# Mutating a minibinder against a succinate dehydrogenase subunit

The target is a bacterial succinate dehydrogenase/fumarate reductase iron-sulfur subunit.

Target sequence: MPERKRGPVDEGKIRELLGRKKGRMKLCLTACASCGLCAESCFLFMSHDKDPRYMPSYKMVHSLGRLYRKRGKVSRGQLEEMKELVFKNCALCGRCYCPFGIDIPNVIAFARAILRSQGIYGMYPHSVGGPEAERRDGDTPQGE

Starting minibinder, 63 residues: PSFMEPMLRRMIKQAERFAKEEDPEEGRRPKKYFEEALRVAETDEEEAMRMMREFFRELQRQQ

This is the structural model for those sequences.
Amino acid sequence: MPERKRGPVDEGKIRELLGRKKGRMKLCLTACASCGLCAESCFLFMSHDKDPRYMPSYKMVHSLGRLYRKRGKVSRGQLEEMKELVFKNCALCGRCYCPFGIDIPNVIAFARAILRSQGIYGMYPHSVGGPEAERRDGDTPQGE
Amino acid sequence: PSFMEPMLRRMIKQAERFAKEEDPEEGRRPKKYFEEALRVAETDEEEAMRMMREFFRELQRQQ
């Protein structure tokens, strides 16, 4: 895994990124009623003993939601906690379902892009043929 | 009383803020939509959920 950044978190860059999609993302985060119904649609949640940290809503609220609540004022340690939620605990498969229509994969993809801006990347080893840096999930309009 | 009421009241407030800070017409349309969803949710939560799904589907289509 590439460790490209060792310095303090660039909070200005995080705030800039948060501002680009603030209206849309705040609507998504505001619409979560904490009902937990999305959890049944997540294979990782079902296959990991229904651990709450795999719930689609938990992942979005405690990653991008946390970034907005803190206005980007987060430590590198806090970003590392979010890394688990958005990379390890989520495959961006797109299968999760919210009864209110929140595009949870898109929210998580944006959180991934913010983590990448701080040098925090997914789990592919650097020696694997498709380096993670060439797969920009949160940088495309289609949420790839 | 619907479990959706606290969330819909938050959505209404968020739409009001957008109308005040960004675009009055673009904020007013979502506000009216969420107000109707709140009214519907008092007697038909499944339909109110469908209204919310339609809102986000259209929002995603626009951008």
């Amino acid at each position: 895994m590439p460790e490209r950044k060792r310095g303090p978190v660039d909070e200005g860059k995080i705030r800039e990124l948060l501002g680009r999609k603030k209206g849309r993302m705040k609507l998504c985060l505001t619409a979560c009623a904490s009902c937990g119904l999305c959890a049944e649609s997540c294979f990782l949640f079902m296959s990991h003993d229904k651990d709450p940290r795999y719930m689609p809503s938990y992942k979005m609220v405690h990653s991008l939601g946390r970034l907005y609540r803190k206005r980007g004022k987060v430590s590198r340690g806090q970003l590392e906690e979010m890394k688990e939620l958005v990379f390890k605990n989520c495959a961006l498969c797109g299968r999760c379902y919210c009864p209110f229509g929140i595009d949870i994969p898109n929210v998580i993809a944006f959180a991934r892009a913010i983590l990448r801006s701080q040098g925090i990347y997914g789990m592919y080893p650097h020696s694997v043929g498709g380096p993670e840096a060439e797969r920009r999930d949160g940088d495309t309009p289609q949420g790839e | 009383p619907s479990f959706m009421e606290p969330m819909l009241r938050r959505m209404i407030k968020q739409a009001e803020r957008f109308a005040k800070e960004e675009d009055p017409e673009e904020g007013r349309r979502p506000k009216k939509y969420f107000e109707e969803a709140l009214r519907v949710a008092e007697t038909d939560e499944e339909e109110a959920m469908r209204m919310m799904r339609e809102f986000f589907r259209e929002l995603q289509r626009q951008q």

Every structure and binding outcome here is a computed prediction, not a measurement.

## 1. M4L

Binder M4, in helix 1, rests against target F100. What's the verdict on M4L?

Neutral: predicted binding is about the same, so the starting design stays. L4 still meets F100, suggesting that either hydrophobic side chain serves. Elsewhere, binder F18 reaches target G23, binder E22 forms a salt bridge with target K22, and binder Q60 leans on target D103, while binder R53 loses its backbone hydrogen bond with F100.

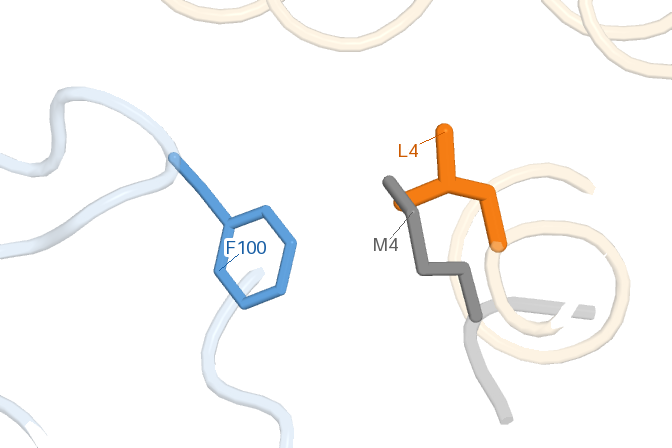
M4L beside target F100, with the old side chain gray, the new one orange and the target blue. Here and below, any dashes link polar atoms that lie close in one sampled model; the discussion ignores those that don't recur across predictions.

## 2. F56V

Binder F56, in helix 3, nestles among target L27, C28, A31, G101 and I102. Does F56V raise binding?

It doesn't; it lowers predicted binding sharply and is dropped. The variant cannot be placed reliably on the target. Valine probably cannot reproduce the ring's fit between the target's helix and loop.

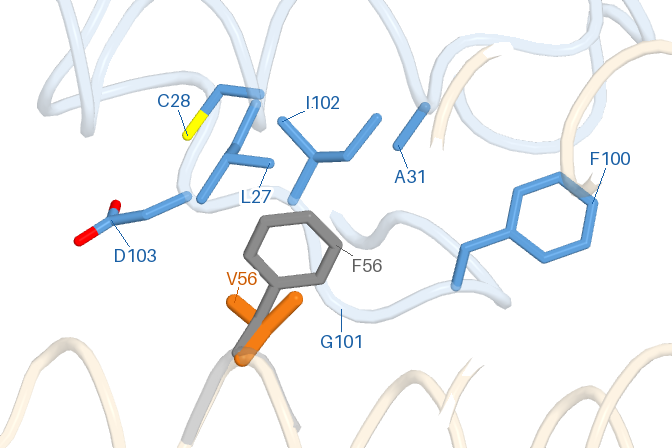
F56V overlaid on the earlier design's pose, near target L27, C28, A31 and G101.

## 3. F56Y

F56Y adds a hydroxyl to the same binder ring, which lies against target L27, C28, A31, G101 and I102. Would binding be worse or better?

Far worse, the prediction says, and F56 stays. No dependable binding arrangement emerges. A polar hydroxyl may be costly to bury in this largely nonpolar patch, or may simply lack room.

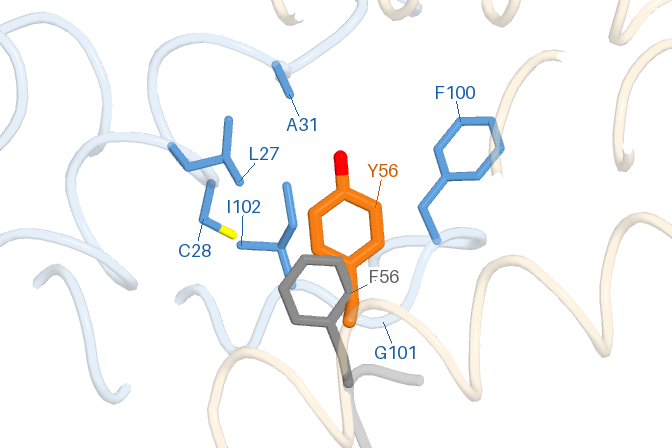
F56Y among target residues including L27, C28, A31 and I102.

## 4. E22H

Binder E22, in helix 1, has no lasting contact with the target. How does E22H fare against the best design so far?

It fares better in predicted binding and is carried forward. H22 makes no consistent contact either, but binder F18 now meets target G23. Removing the negative charge may help this end of the helix settle, although the contacts leave the cause uncertain.

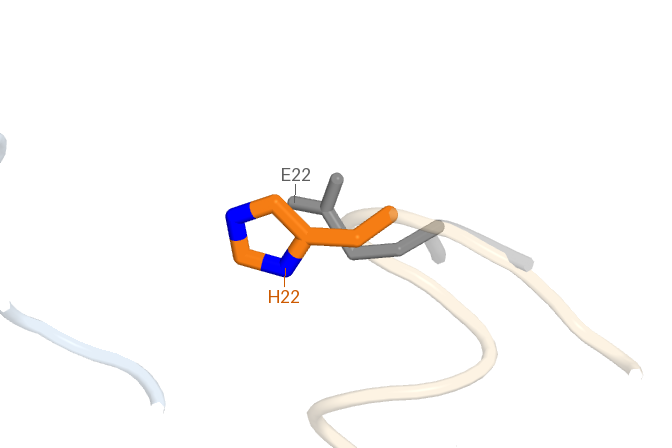
E22H, with no target residue close enough to draw.

## 5. L59V

Binder L59, in helix 3, lies against target R24 and hydrogen-bonds to it through the backbone. What effect does L59V have on affinity?

Predicted affinity falls steeply, and the E22H design remains the best so far. The variant's position on the target is uncertain. Valine is shorter and branches next to the backbone, which may spoil both the fit and the helix.

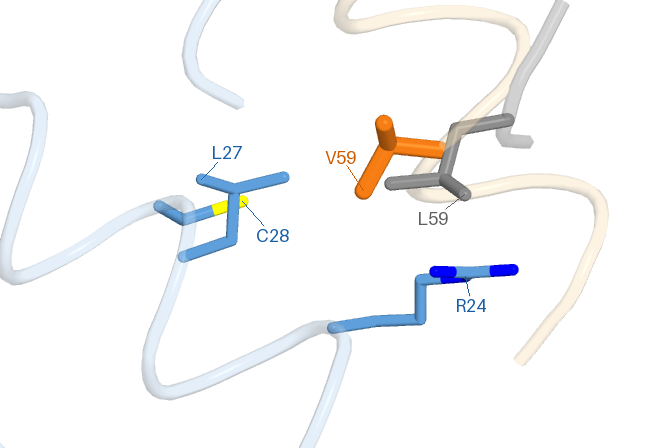
L59V near target R24, L27 and C28.

## 6. Q60L

Binder Q60, in helix 3, hydrogen-bonds to target D103. What's the verdict on Q60L?

Unfavorable, with much weaker predicted binding, so Q60 stays. L60 touches D103 but cannot make the hydrogen bond, and binder F56 picks up contact with target I102. Leaving a charged carboxylate beside a nonpolar group is the likely cost.

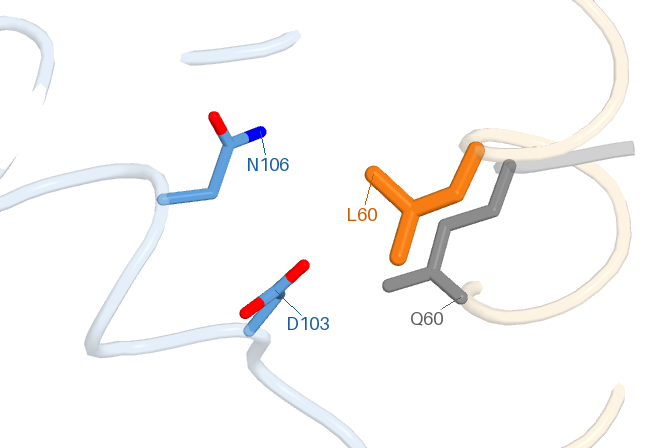
Q60L near target D103 and N106.

## 7. Q63H

Binder Q63, at the chain's end, rests against target R24. Does Q63H raise binding?

No, modelled binding drops greatly and the mutation is set aside. No trustworthy complex emerges to explain this; perhaps a rigid ring fits beside R24 less easily than flexible glutamine.

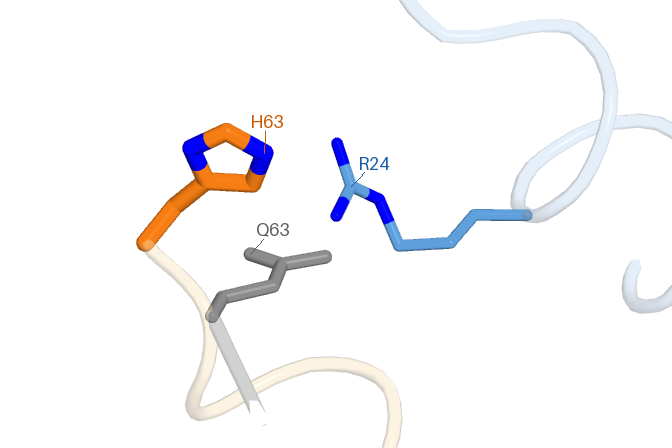
Q63H beside target R24.

## 8. L59I

L59I puts an isomer in place of binder L59, which contacts target R24 and makes a backbone hydrogen bond to it. Would binding be worse or better?

Worse, as computed, though less severely than with valine; L59 stays. I59 keeps the hydrogen bond but loses the packing against R24. Binder F3, M49 and F56 gain contacts with target C35, P99 and I102, respectively, while binder Q14, F18 and Q60 lose theirs with target K26, G23 and D103. Moving the branch toward the backbone seems to shift how the binder sits.

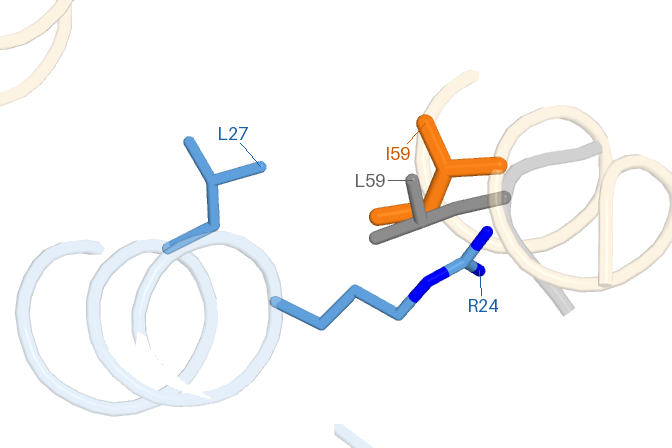
L59I near target R24 and L27.

## 9. K32R

Binder K32, in helix 2, makes no persistent target contact. How does K32R compare with the best design so far?

It fares about equally in the prediction and is not kept. R32 also lacks a regular partner on the target, so exchanging one positive side chain for another probably matters little here.

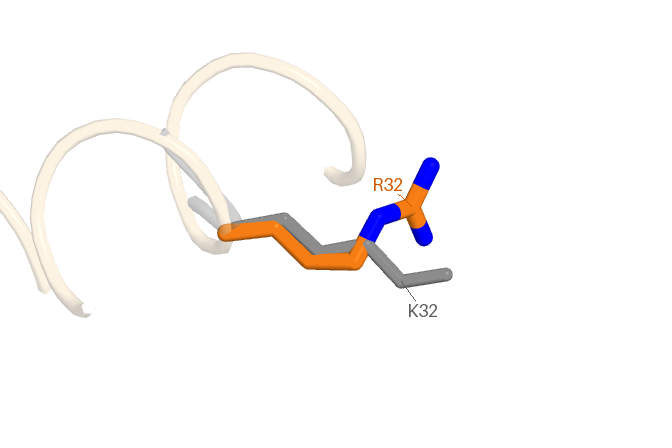
K32R, with no target residue within drawing range.

## 10. R10T

Binder R10, in helix 1, hydrogen-bonds to the backbone of target T30 and C32. What does R10T do to affinity?

Computed affinity decreases greatly, so R10 remains. T10 touches T30 without making those bonds, and binder Q14 loses contact with target K26. Arginine's reach and multiple hydrogen-bond donors appear important.

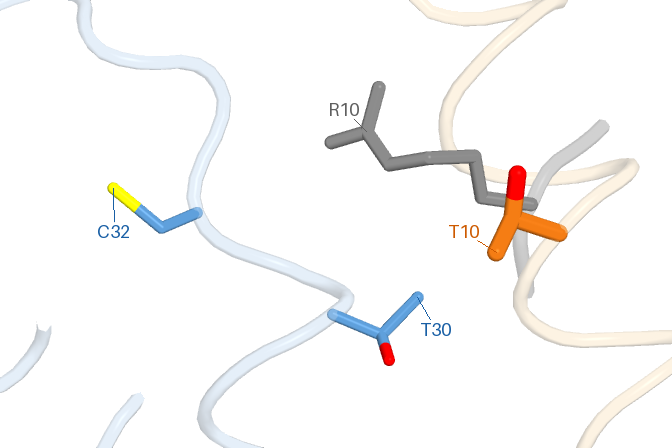
R10T near target T30 and C32.

## 11. M7F

Binder M7, in helix 1, fits against target A31, A33 and F100. What's the verdict on M7F?

Strongly unfavorable for predicted binding, and it is discarded. The variant finds no convincing placement. Flexible methionine probably follows a contour that a broad, stiff ring cannot.

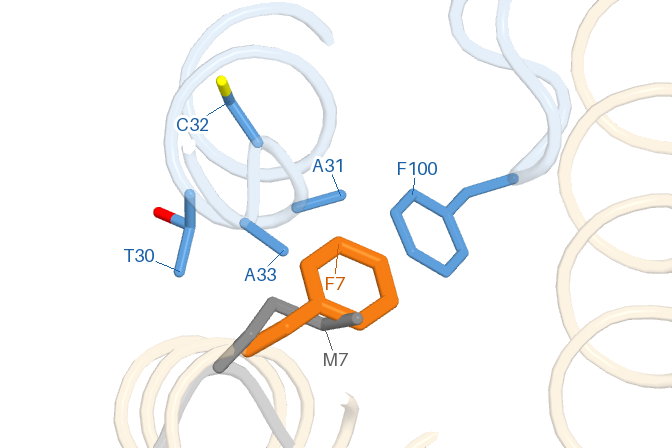
M7F overlaid on the earlier design's pose, near target A31, A33 and F100.

## 12. F34W

Binder F34, in helix 2, only grazes target L27. Does F34W raise binding?

It doesn't; predicted binding is far weaker, and F34 stays. The complex becomes uncertain, which so faint a contact hardly explains. The larger ring might disturb packing among the binder's own helices.

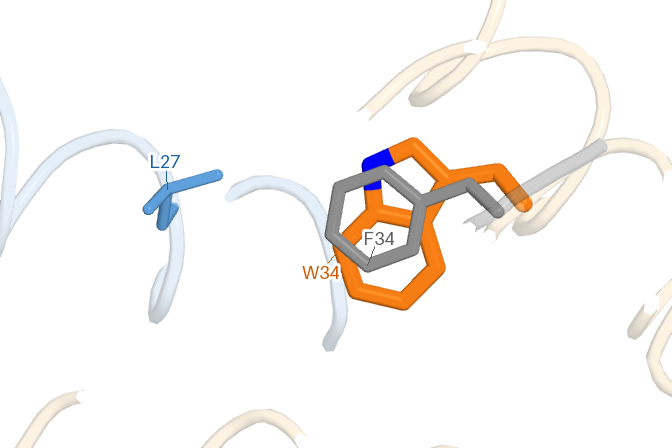
F34W near target L27.

## 13. F56W

In the best design so far, binder F56 contacts target L27, C28, A31 and G101. Would F56W make binding worse or better?

Much worse by prediction, so it is rejected. No reliable arrangement results. With valine, tyrosine and tryptophan all faring poorly, the site seems to need phenylalanine's particular size and nonpolar character.

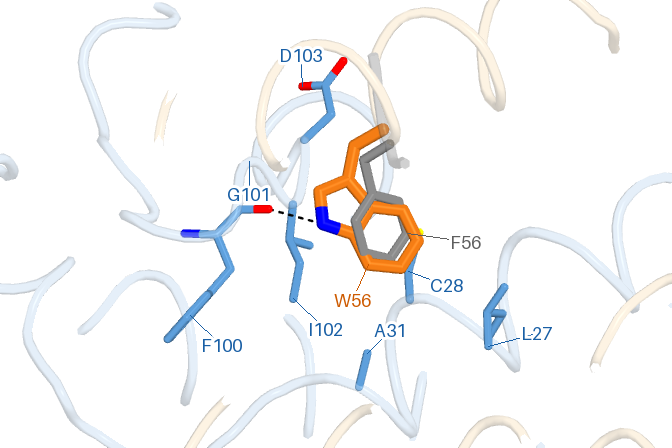
F56W among target residues including L27, C28, A31 and G101.

## 14. R10Y

R10Y replaces the binder arginine that hydrogen-bonds to the backbone of target T30 and C32. How does this variant fare?

It is predicted to fare far worse, and R10 is retained. Its contacts cannot be assigned with confidence. Like threonine, tyrosine offers a hydroxyl, apparently a poor substitute for arginine's guanidinium group.

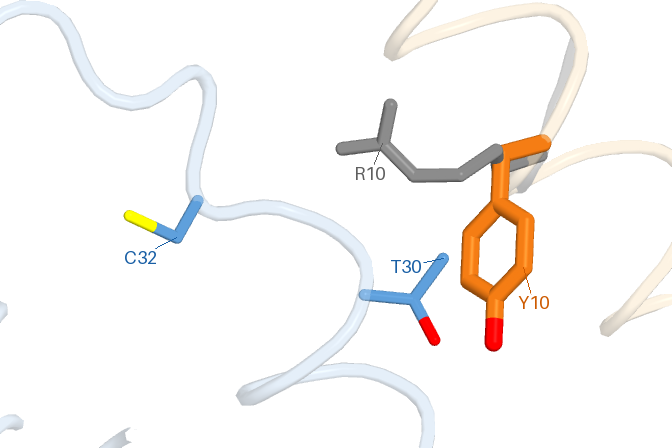
R10Y overlaid on the earlier design's pose, beside target T30 and C32.

## 15. L59R

Binder L59 sits against target R24 and bonds to it through the backbone. How does L59R affect affinity?

Expected affinity drops sharply, so leucine stays. The variant has no well-defined placement. A positive charge beside R24 may be repelled; together with valine and isoleucine, this suggests that both shape and nonpolar character matter.

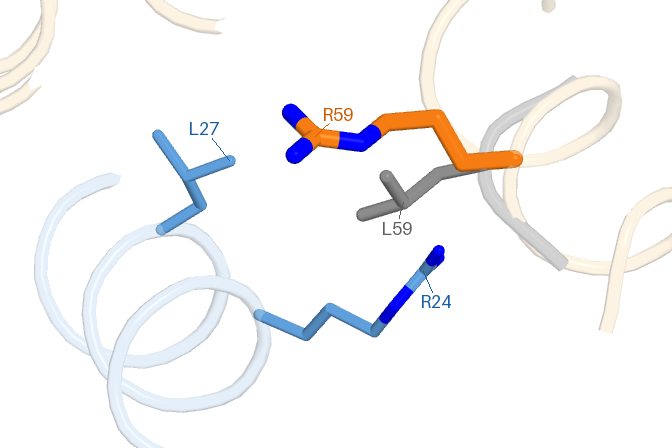
L59R overlaid on the earlier design's pose, near target R24 and L27.

## 16. F55W

Binder F55, in helix 3, presses against target L27. What's the verdict on F55W?

Unfavorable, with far weaker modelled binding, and it is not adopted. How the variant would sit is unclear. Tryptophan may be too bulky for the space beside L27.

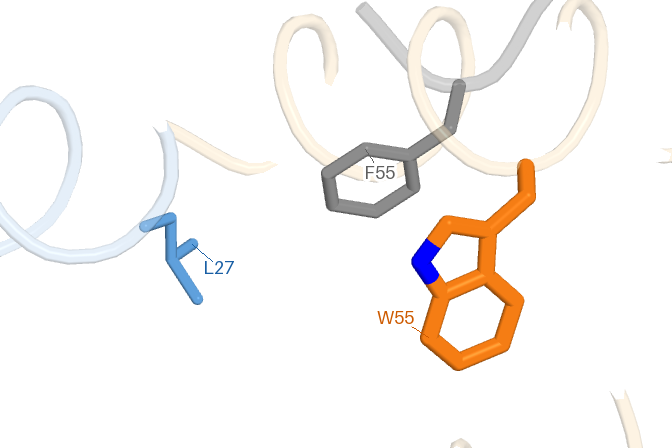
F55W beside target L27.

## 17. P30H

Binder P30, in helix 2, has no sustained contact with the target. Does P30H raise binding?

It does: predicted binding improves greatly, and the mutation is kept. H30 only brushes target L27, but binder Q14, F18 and H22 gain contacts with target T30, L27 and G23, respectively. Proline constrains a helix's backbone, so replacing it may let the helices adjust and bring helix 1 closer to the target.

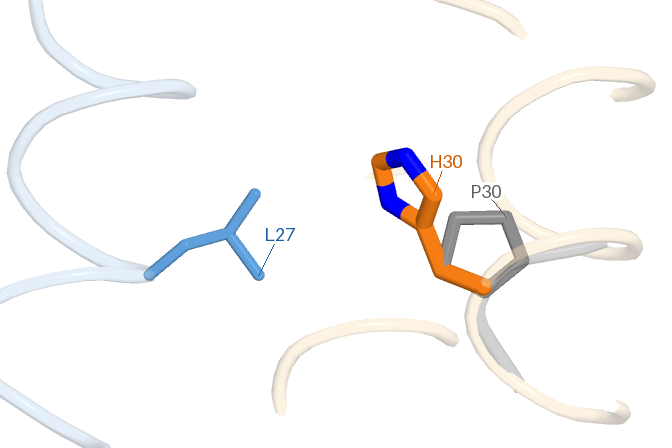
P30H near target L27.

## What this target wants from a binder

The best design overall carries E22H and P30H. It is predicted to bind far better than the starting design, with a confidently modelled interface.

Final sequence: PSFMEPMLRRMIKQAERFAKEHDPEEGRRHKKYFEEALRVAETDEEEAMRMMREFFRELQRQQ

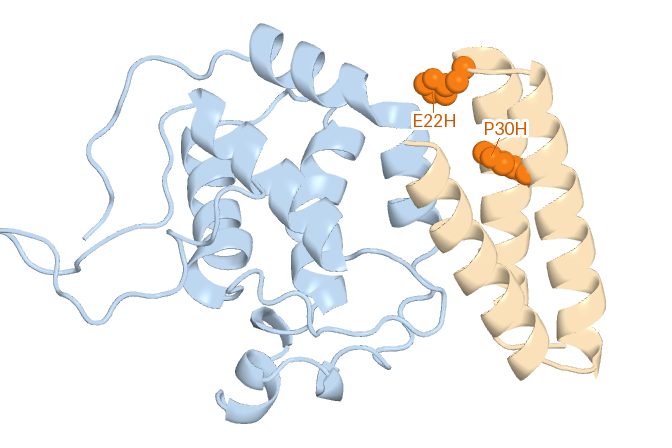
The final complex, with the target pale blue, the binder pale orange and the side chains changed by E22H and P30H as orange spheres.

The predictions favor a closely fitted hydrophobic face. Binder F3, M4, M7, M49 and M52 gather around target F100, while binder M11, F18, F55, F56 and L59 cover the target helix around L27. Among the side chains tried, the preferences are flexible methionine at binder position 7, phenylalanine at 34, 55 and 56, and leucine at 59. Position 4 accepts methionine or leucine.

Polar side chains complete the interface. Binder R10 hydrogen-bonds to the backbone of target T30 and C32, and binder R53 to that of target P99. Binder E21 pairs with target K22, and binder Q14 lies along target K26, L27 and T30. Of these binder residues, only R10 is tested by mutation. Glutamine is favored over histidine at binder position 63, beside target R24, and over leucine at 60, although the bond to target D103 is not among the final contacts.

The predicted gains come from histidines at binder positions 22 and 30, outside the original contacts, and coincide with more contact along helix 1. Whether histidine itself matters, or just the removal of glutamate and proline, is untested. The predictions favor exploring such peripheral positions while avoiding bulkier rings in the hydrophobic face, a smaller or more polar residue at 56, charge or branching next to the backbone at 59, and the loss of R10's hydrogen bonds.